# Side-chain changes in a minibinder against a colicin D immunity protein domain

The target was a colicin D immunity protein domain-containing protein from Bacteroidota.

Target sequence: MVSNNIMLLDKIHLQKYIYLLGLFVSNQIDISSFEDLFLKIRREDNYWLSGLFNNKIGKVLDSLFLDVDEYTPDCLFDPNNKFTINETELKKRASESLNTLKKII

Starting binder, 82 residues: QISKSDIIKALIASVKKRIKATGDPEFDIRAIILMAVFAEELRDGDEGEEEIYERTEEKLEELDEELDKYRKRKRRRRREED

Folding the sequences together gives this model.
Amino acid sequence: MVSNNIMLLDKIHLQKYIYLLGLFVSNQIDISSFEDLFLKIRREDNYWLSGLFNNKIGKVLDSLFLDVDEYTPDCLFDPNNKFTINETELKKRASESLNTLKKII
Amino acid sequence: QISKSDIIKALIASVKKRIKATGDPEFDIRAIILMAVFAEELRDGDEGEEEIYERTEEKLEELDEELDKYRKRKRRRRREED
């Protein structure tokens, strides 16, 4: 059993990601805007970068970050890598992340 | 008896009710980030429950004022376009 309980501050610091994911999954913002805002928010997020999210939440967010990074055009530089993510797959993974985070909180 | 945790939970609920899609996701995200920073300050601070309650009410009033200003500007802009 994971010994970490969901802290109140975890829920508070998740709200911006839940909101942003909701906009993307519901097509209220396009993928370029989602990518830009997500990376900007993460870059400024000392709570995430200092490892303060509980382990379960942190794993979801870290996986989402890697998915966003794999989507970028610069991720296509390696022609031998067949596992780059297109927009449809990113939307699917974003939706799955959103559902998981909502169940956690 | 009201705990610090209970006050912070009330803050989350109040911000969630106040944050609606304004048509400007950067504004909404900024409001959420400011709330999160304020909640961290409350948790890390040395203040008593009464002071935390007062500061929380003041912060929510400030958010309400900013949201009202934003809504008035948006309504005026839309009317001028018609």

All structures and changes in binding were predicted by computation, and none was confirmed by measurement.

## 1. Positions 33 and 36

With tyrosine in place of both Ile33 and Ala36, the predicted interface became far weaker than that of the parent sequence, the best design so far. In the binder's second helix, Ile33 had rested against target Lys16, and Ala36 against target His13. The variant could not be placed reliably on the target. The rings may have crowded the interface, although neither was tested alone.

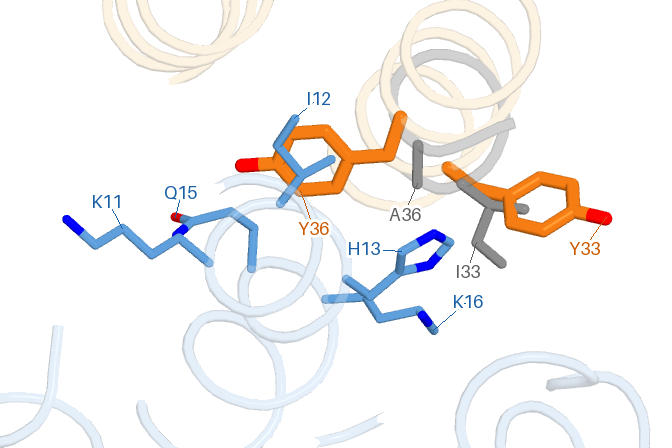
Tyrosines at 33 and 36, overlaid on the parent pose near target Ile12, His13 and Lys16, with old side chains gray, new ones orange and target residues blue. Throughout, dashed lines are the polar contacts of just the one model drawn; some don't hold up in repeat predictions, and the text doesn't count them.

## 2. Positions 8 and 9

Alanine in place of Ile8, with arginine in place of Lys9, brought a predicted loss of binding. Both original residues, in the first helix, had touched target Leu8, and Ile8 also reached target Ile12. No dependable pose emerged. Alanine offers little hydrophobic surface, but arginine may also have contributed.

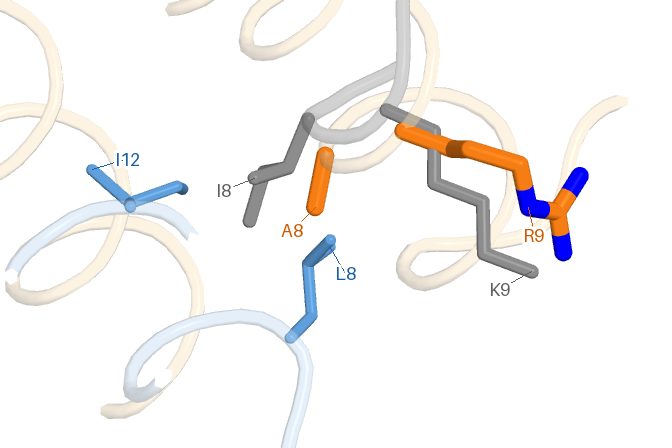
Alanine at 8 and arginine at 9, overlaid on the parent pose beside target Leu8 and Ile12.

## 3. Positions 17 and 23

With glutamate in place of Lys17 and aspartate in place of Gly23, predicted affinity fell sharply. Neither Lys17, in the first helix, nor Gly23, in the following loop, had consistently touched the target, and the variant's placement was uncertain. The contacts did not explain this result; added negative charge or reduced loop flexibility might.

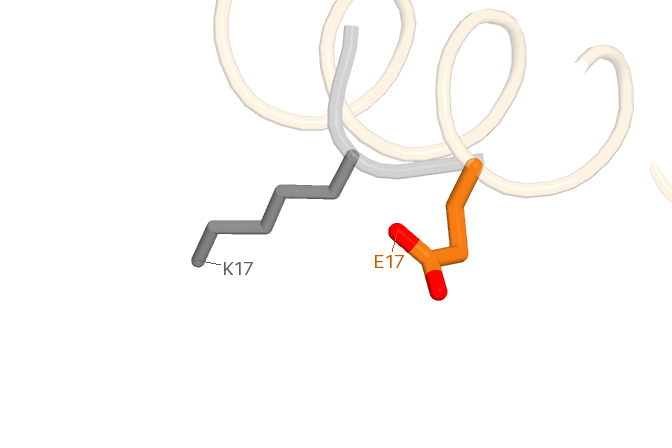
Glutamate at 17, with no target residue near enough to be drawn.

## 4. Position 25

The variant with leucine in place of Pro25 was predicted to bind much worse. Pro25, early in the second helix, had lain against target Leu23. Although leucine is hydrophobic, no convincing complex was obtained, suggesting that proline's compact shape or backbone constraint mattered.

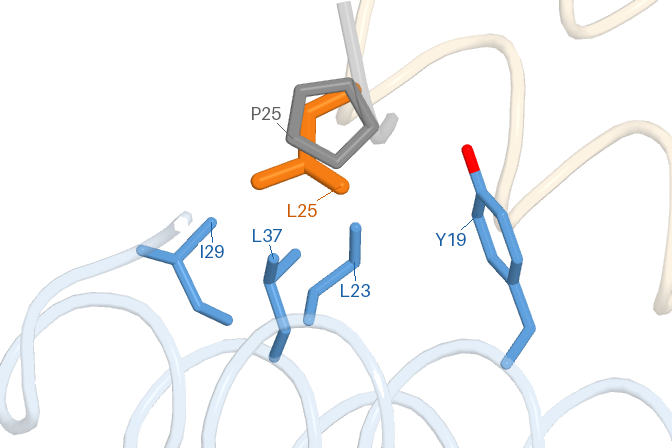
Leucine at 25, with target Tyr19, Leu23, Ile29 and Leu37.

## 5. Position 25

Glutamine in place of Pro25 gave a far weaker predicted binder than the parent sequence. Its pose, too, was unresolved. Since polar and nonpolar replacements fared alike, the likely cost was removal of the proline ring beside target Leu23.

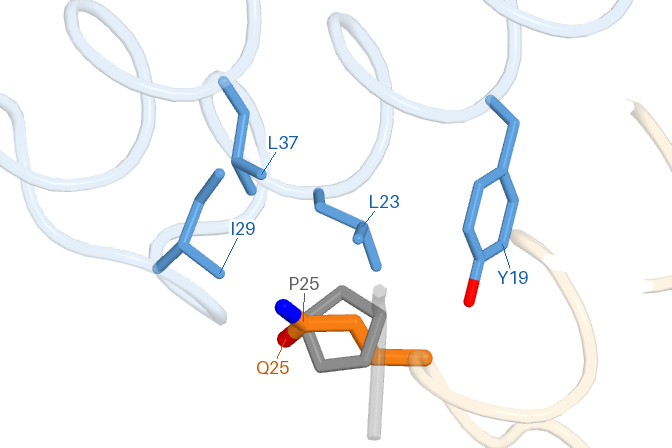
Glutamine at 25, overlaid on the parent pose near target Tyr19, Leu23, Ile29 and Leu37.

## 6. Position 43

With glutamine in place of Arg43, the modelled interface was about as strong as before. Both side chains, late in the second helix, leaned on target Leu9, so the positive charge appeared dispensable. The parent sequence was kept.

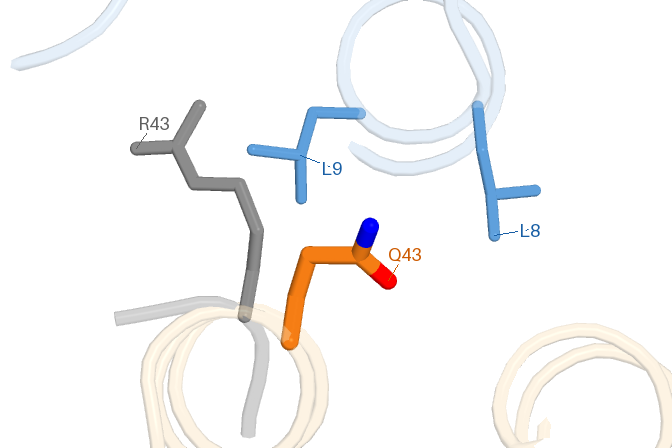
Glutamine at 43, beside target Leu8 and Leu9.

## 7. Positions 12 and 29

Leucine in place of Ile12, with tyrosine in place of Ile29, caused a large predicted loss. Binder Ile12, in the first helix, had met the target's own Ile12, while binder Ile29, in the second, sat among target Tyr19, Leu20 and Ile41. The variant had no trustworthy pose. Tyrosine may have been too bulky for this hydrophobic patch, but the two effects could not be separated.

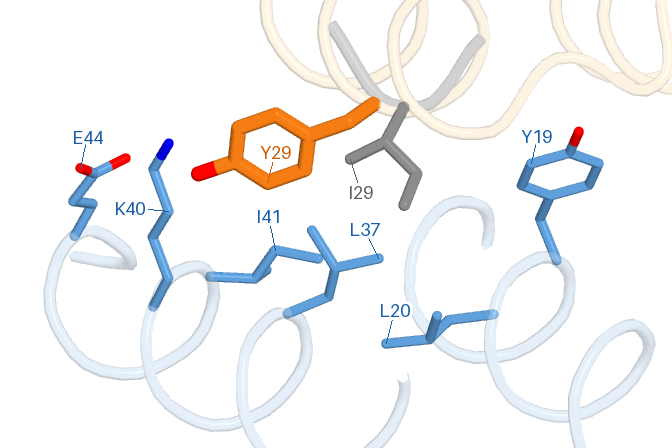
Tyrosine at 29, overlaid on the parent pose among target Tyr19, Leu20, Leu37 and Ile41.

## 8. Position 29

With valine in place of Ile29, computed affinity diminished. Its position on the target was uncertain, but valine is one carbon smaller and plausibly left the space between target Tyr19, Leu20 and Ile41 underfilled.

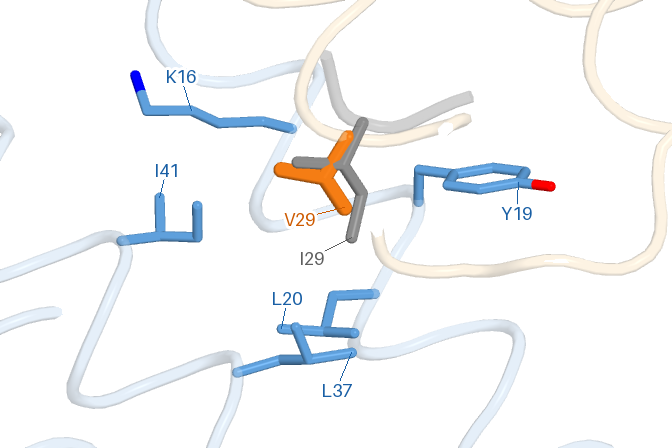
Valine at 29, with target Tyr19, Leu20 and Ile41.

## 9. Position 26

The variant with lysine in place of Glu26 was expected to bind worse. Glu26, in the second helix, had packed against target Leu37 without forming a salt bridge. No reliable pose was found for lysine, and the original contact did not reveal whether charge or shape was responsible.

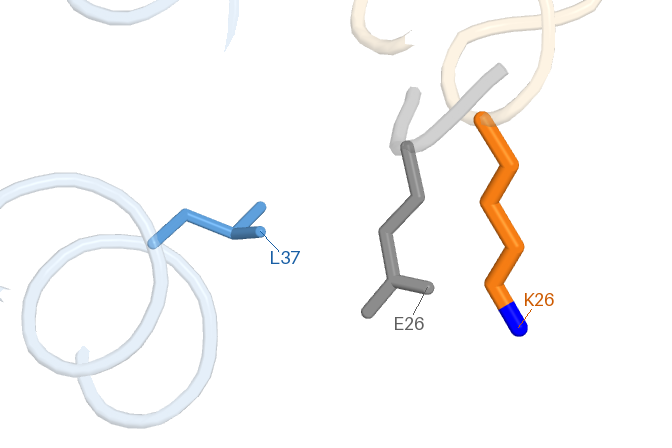
Lysine at 26, beside target Leu37.

## 10. Position 43

Histidine in place of Arg43 produced a stronger predicted binder. Arginine had touched target Leu9, whereas histidine also reached target Leu8. Its flat ring probably covered these leucines better than the flexible arginine or glutamine. Elsewhere, binder Pro25 gained contact with target Ile29, a loop residue. This variant became the parent sequence.

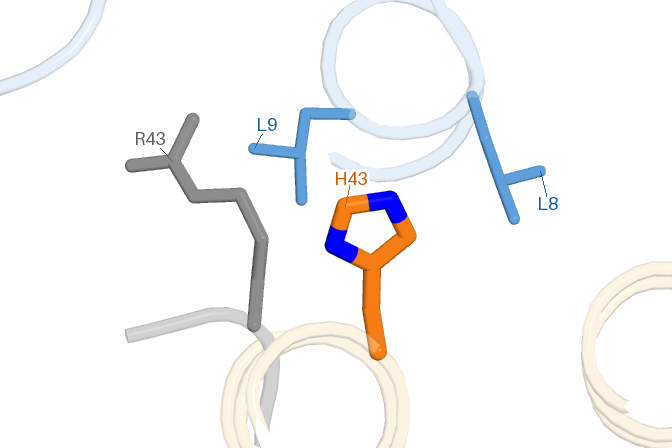
Histidine at 43, beside target Leu8 and Leu9.

## 11. Positions 26 and 32

With aspartate in place of Glu26 and lysine in place of Ile32, the predicted interface became much weaker. Glu26 had touched target Leu37, and Ile32, midway along the second helix, had nestled against target Gln15, Lys16 and Tyr19. The complex could not be modelled with confidence. A positive charge near target Lys16 may have been unfavorable, as may the shorter reach of aspartate.

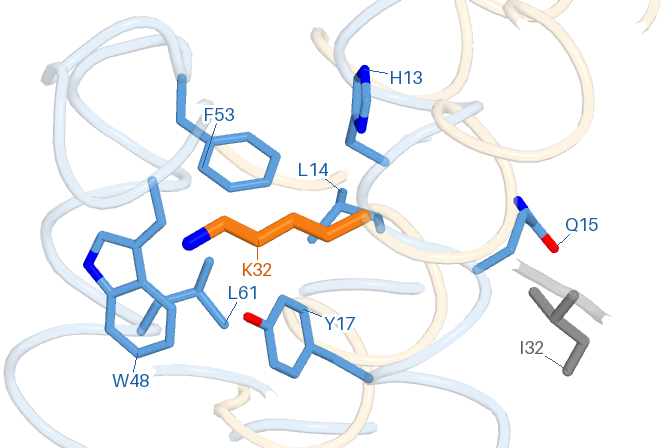
Lysine at 32, overlaid on the parent pose, with target His13, Leu14, Gln15, Tyr17 and Trp48.

## 12. Position 8

Valine in place of Ile8 led to a predicted loss of binding. Valine still touched target Leu8 and Ile12, but, like alanine earlier, presumably buried less of their surface. Binder Lys9 also came near target Lys11, a potentially repulsive pairing.

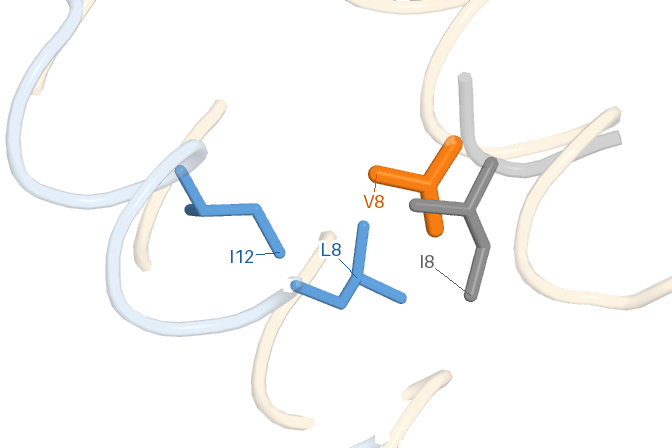
Valine at 8, against target Leu8 and Ile12.

## 13. Position 28

With asparagine in place of Asp28, predicted affinity improved. Both residues, in the second helix, hydrogen-bonded to target Tyr19 and packed against it, while binder Ile19 lost its contact with that tyrosine. The contacts alone did not account for the gain, though a neutral amide may be easier to bury than a carboxylate. Asn28 joined His43 in the parent sequence.

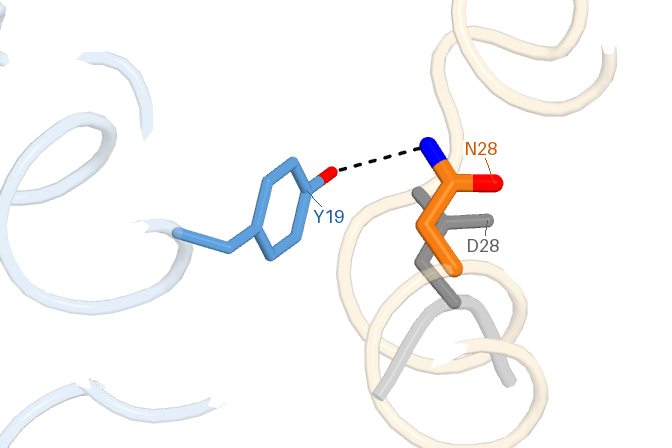
Asparagine at 28, beside target Tyr19.

## 14. Position 40

The variant with serine in place of Glu40 was predicted to bind less well. In the parent's second helix, Glu40 hydrogen-bonded to target His13 and lay against target Leu9. Serine preserved the bond but no longer reached the leucine, suggesting that side-chain length mattered.

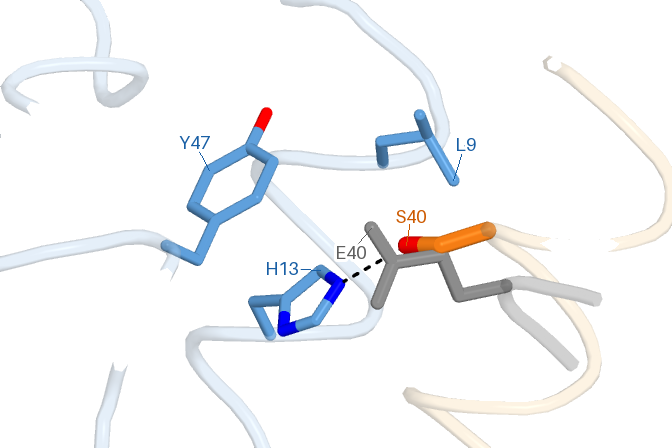
Serine at 40, with target Leu9, His13 and Tyr47.

## 15. Positions 16 and 29

Leucine in place of both Lys16 and Ile29 gave a stronger predicted binder. Binder Lys16, in the first helix, had hydrogen-bonded to target Gln15, which its replacement only grazed. At position 29, the parent's isoleucine touched target Tyr19 and Ile41; leucine kept Tyr19, relinquished Ile41 and added target Lys16, Leu20 and Leu37. This broader packing was a plausible source of the gain, but neither mutation was tested alone. Both entered the parent sequence.

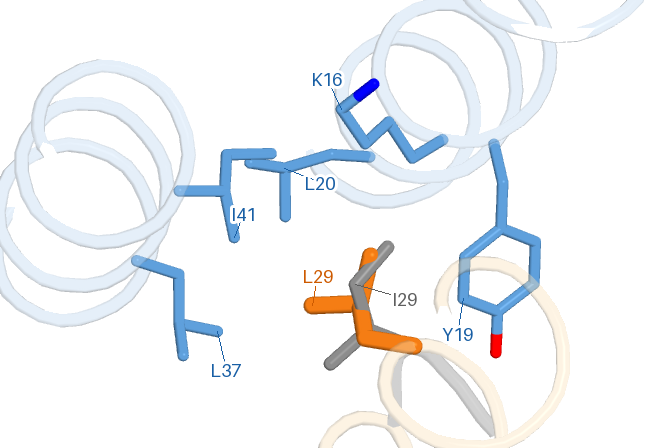
Leucine at 29, with target Lys16, Tyr19, Leu20, Leu37 and Ile41.

## 16. Position 32

With leucine in place of Ile32, the modelled interface became weaker. Both isomers touched target Gln15, Lys16 and Tyr19, so the contacts offered no explanation, although isoleucine's branching may have fitted more closely. The parent sequence was kept.

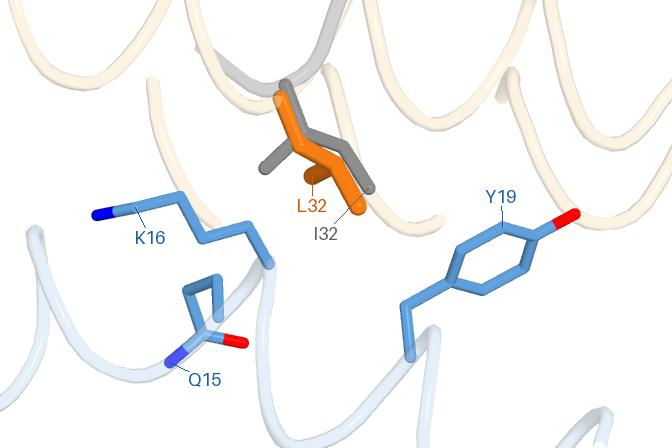
Leucine at 32, against target Gln15, Lys16 and Tyr19.

## What the predictions favored

The best design came from round 15 and carried Leu16, Asn28, Leu29 and His43. Its interface was modelled with confidence, and its predicted binding was far stronger than that of the starting design.

Final binder: QISKSDIIKALIASVLKRIKATGDPEFNLRAIILMAVFAEELHDGDEGEEEIYERTEEKLEELDEELDKYRKRKRRRRREED

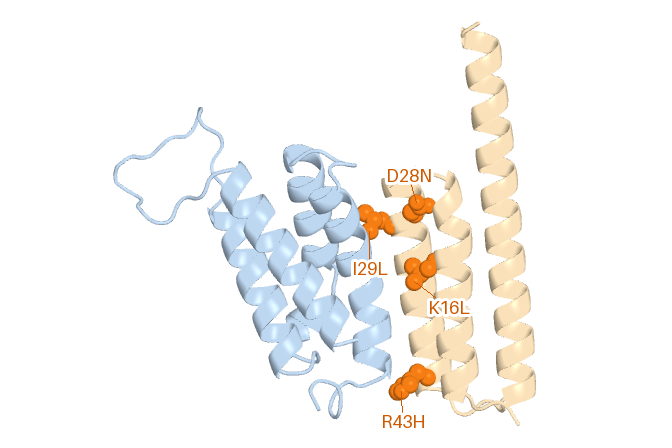
The final complex, with the target pale blue, the binder pale orange and side chains differing from the start as orange spheres.

The predictions favored medium-sized aliphatic side chains against a largely hydrophobic, helical target surface. Binder Ile8, Ile12 and Ala39 covered target Ile12, with Ile8 also reaching Leu8. Binder Leu29 and Ile32 met target Lys16 and Tyr19, and binder Ile33 touched target Lys16 and Ile41. Leucine at 29 was favored together with leucine at 16, whereas position 32 preferred isoleucine.

Around this core, the models favored proline at 25 against target Leu23 and Ile29, a neutral hydrogen-bonding amide at 28 for target Tyr19, glutamate at 40 to span target Leu9 and His13, and histidine at 43 over target Leu8 and Leu9.

They argued against shrinking positions 8, 29 or 40, replacing Pro25, and placing lysine at 26. Tyrosines at 29, 33 and 36, lysine at 32, and acidic residues at 17 and 23 also warranted caution, although each was tested only as part of a pair.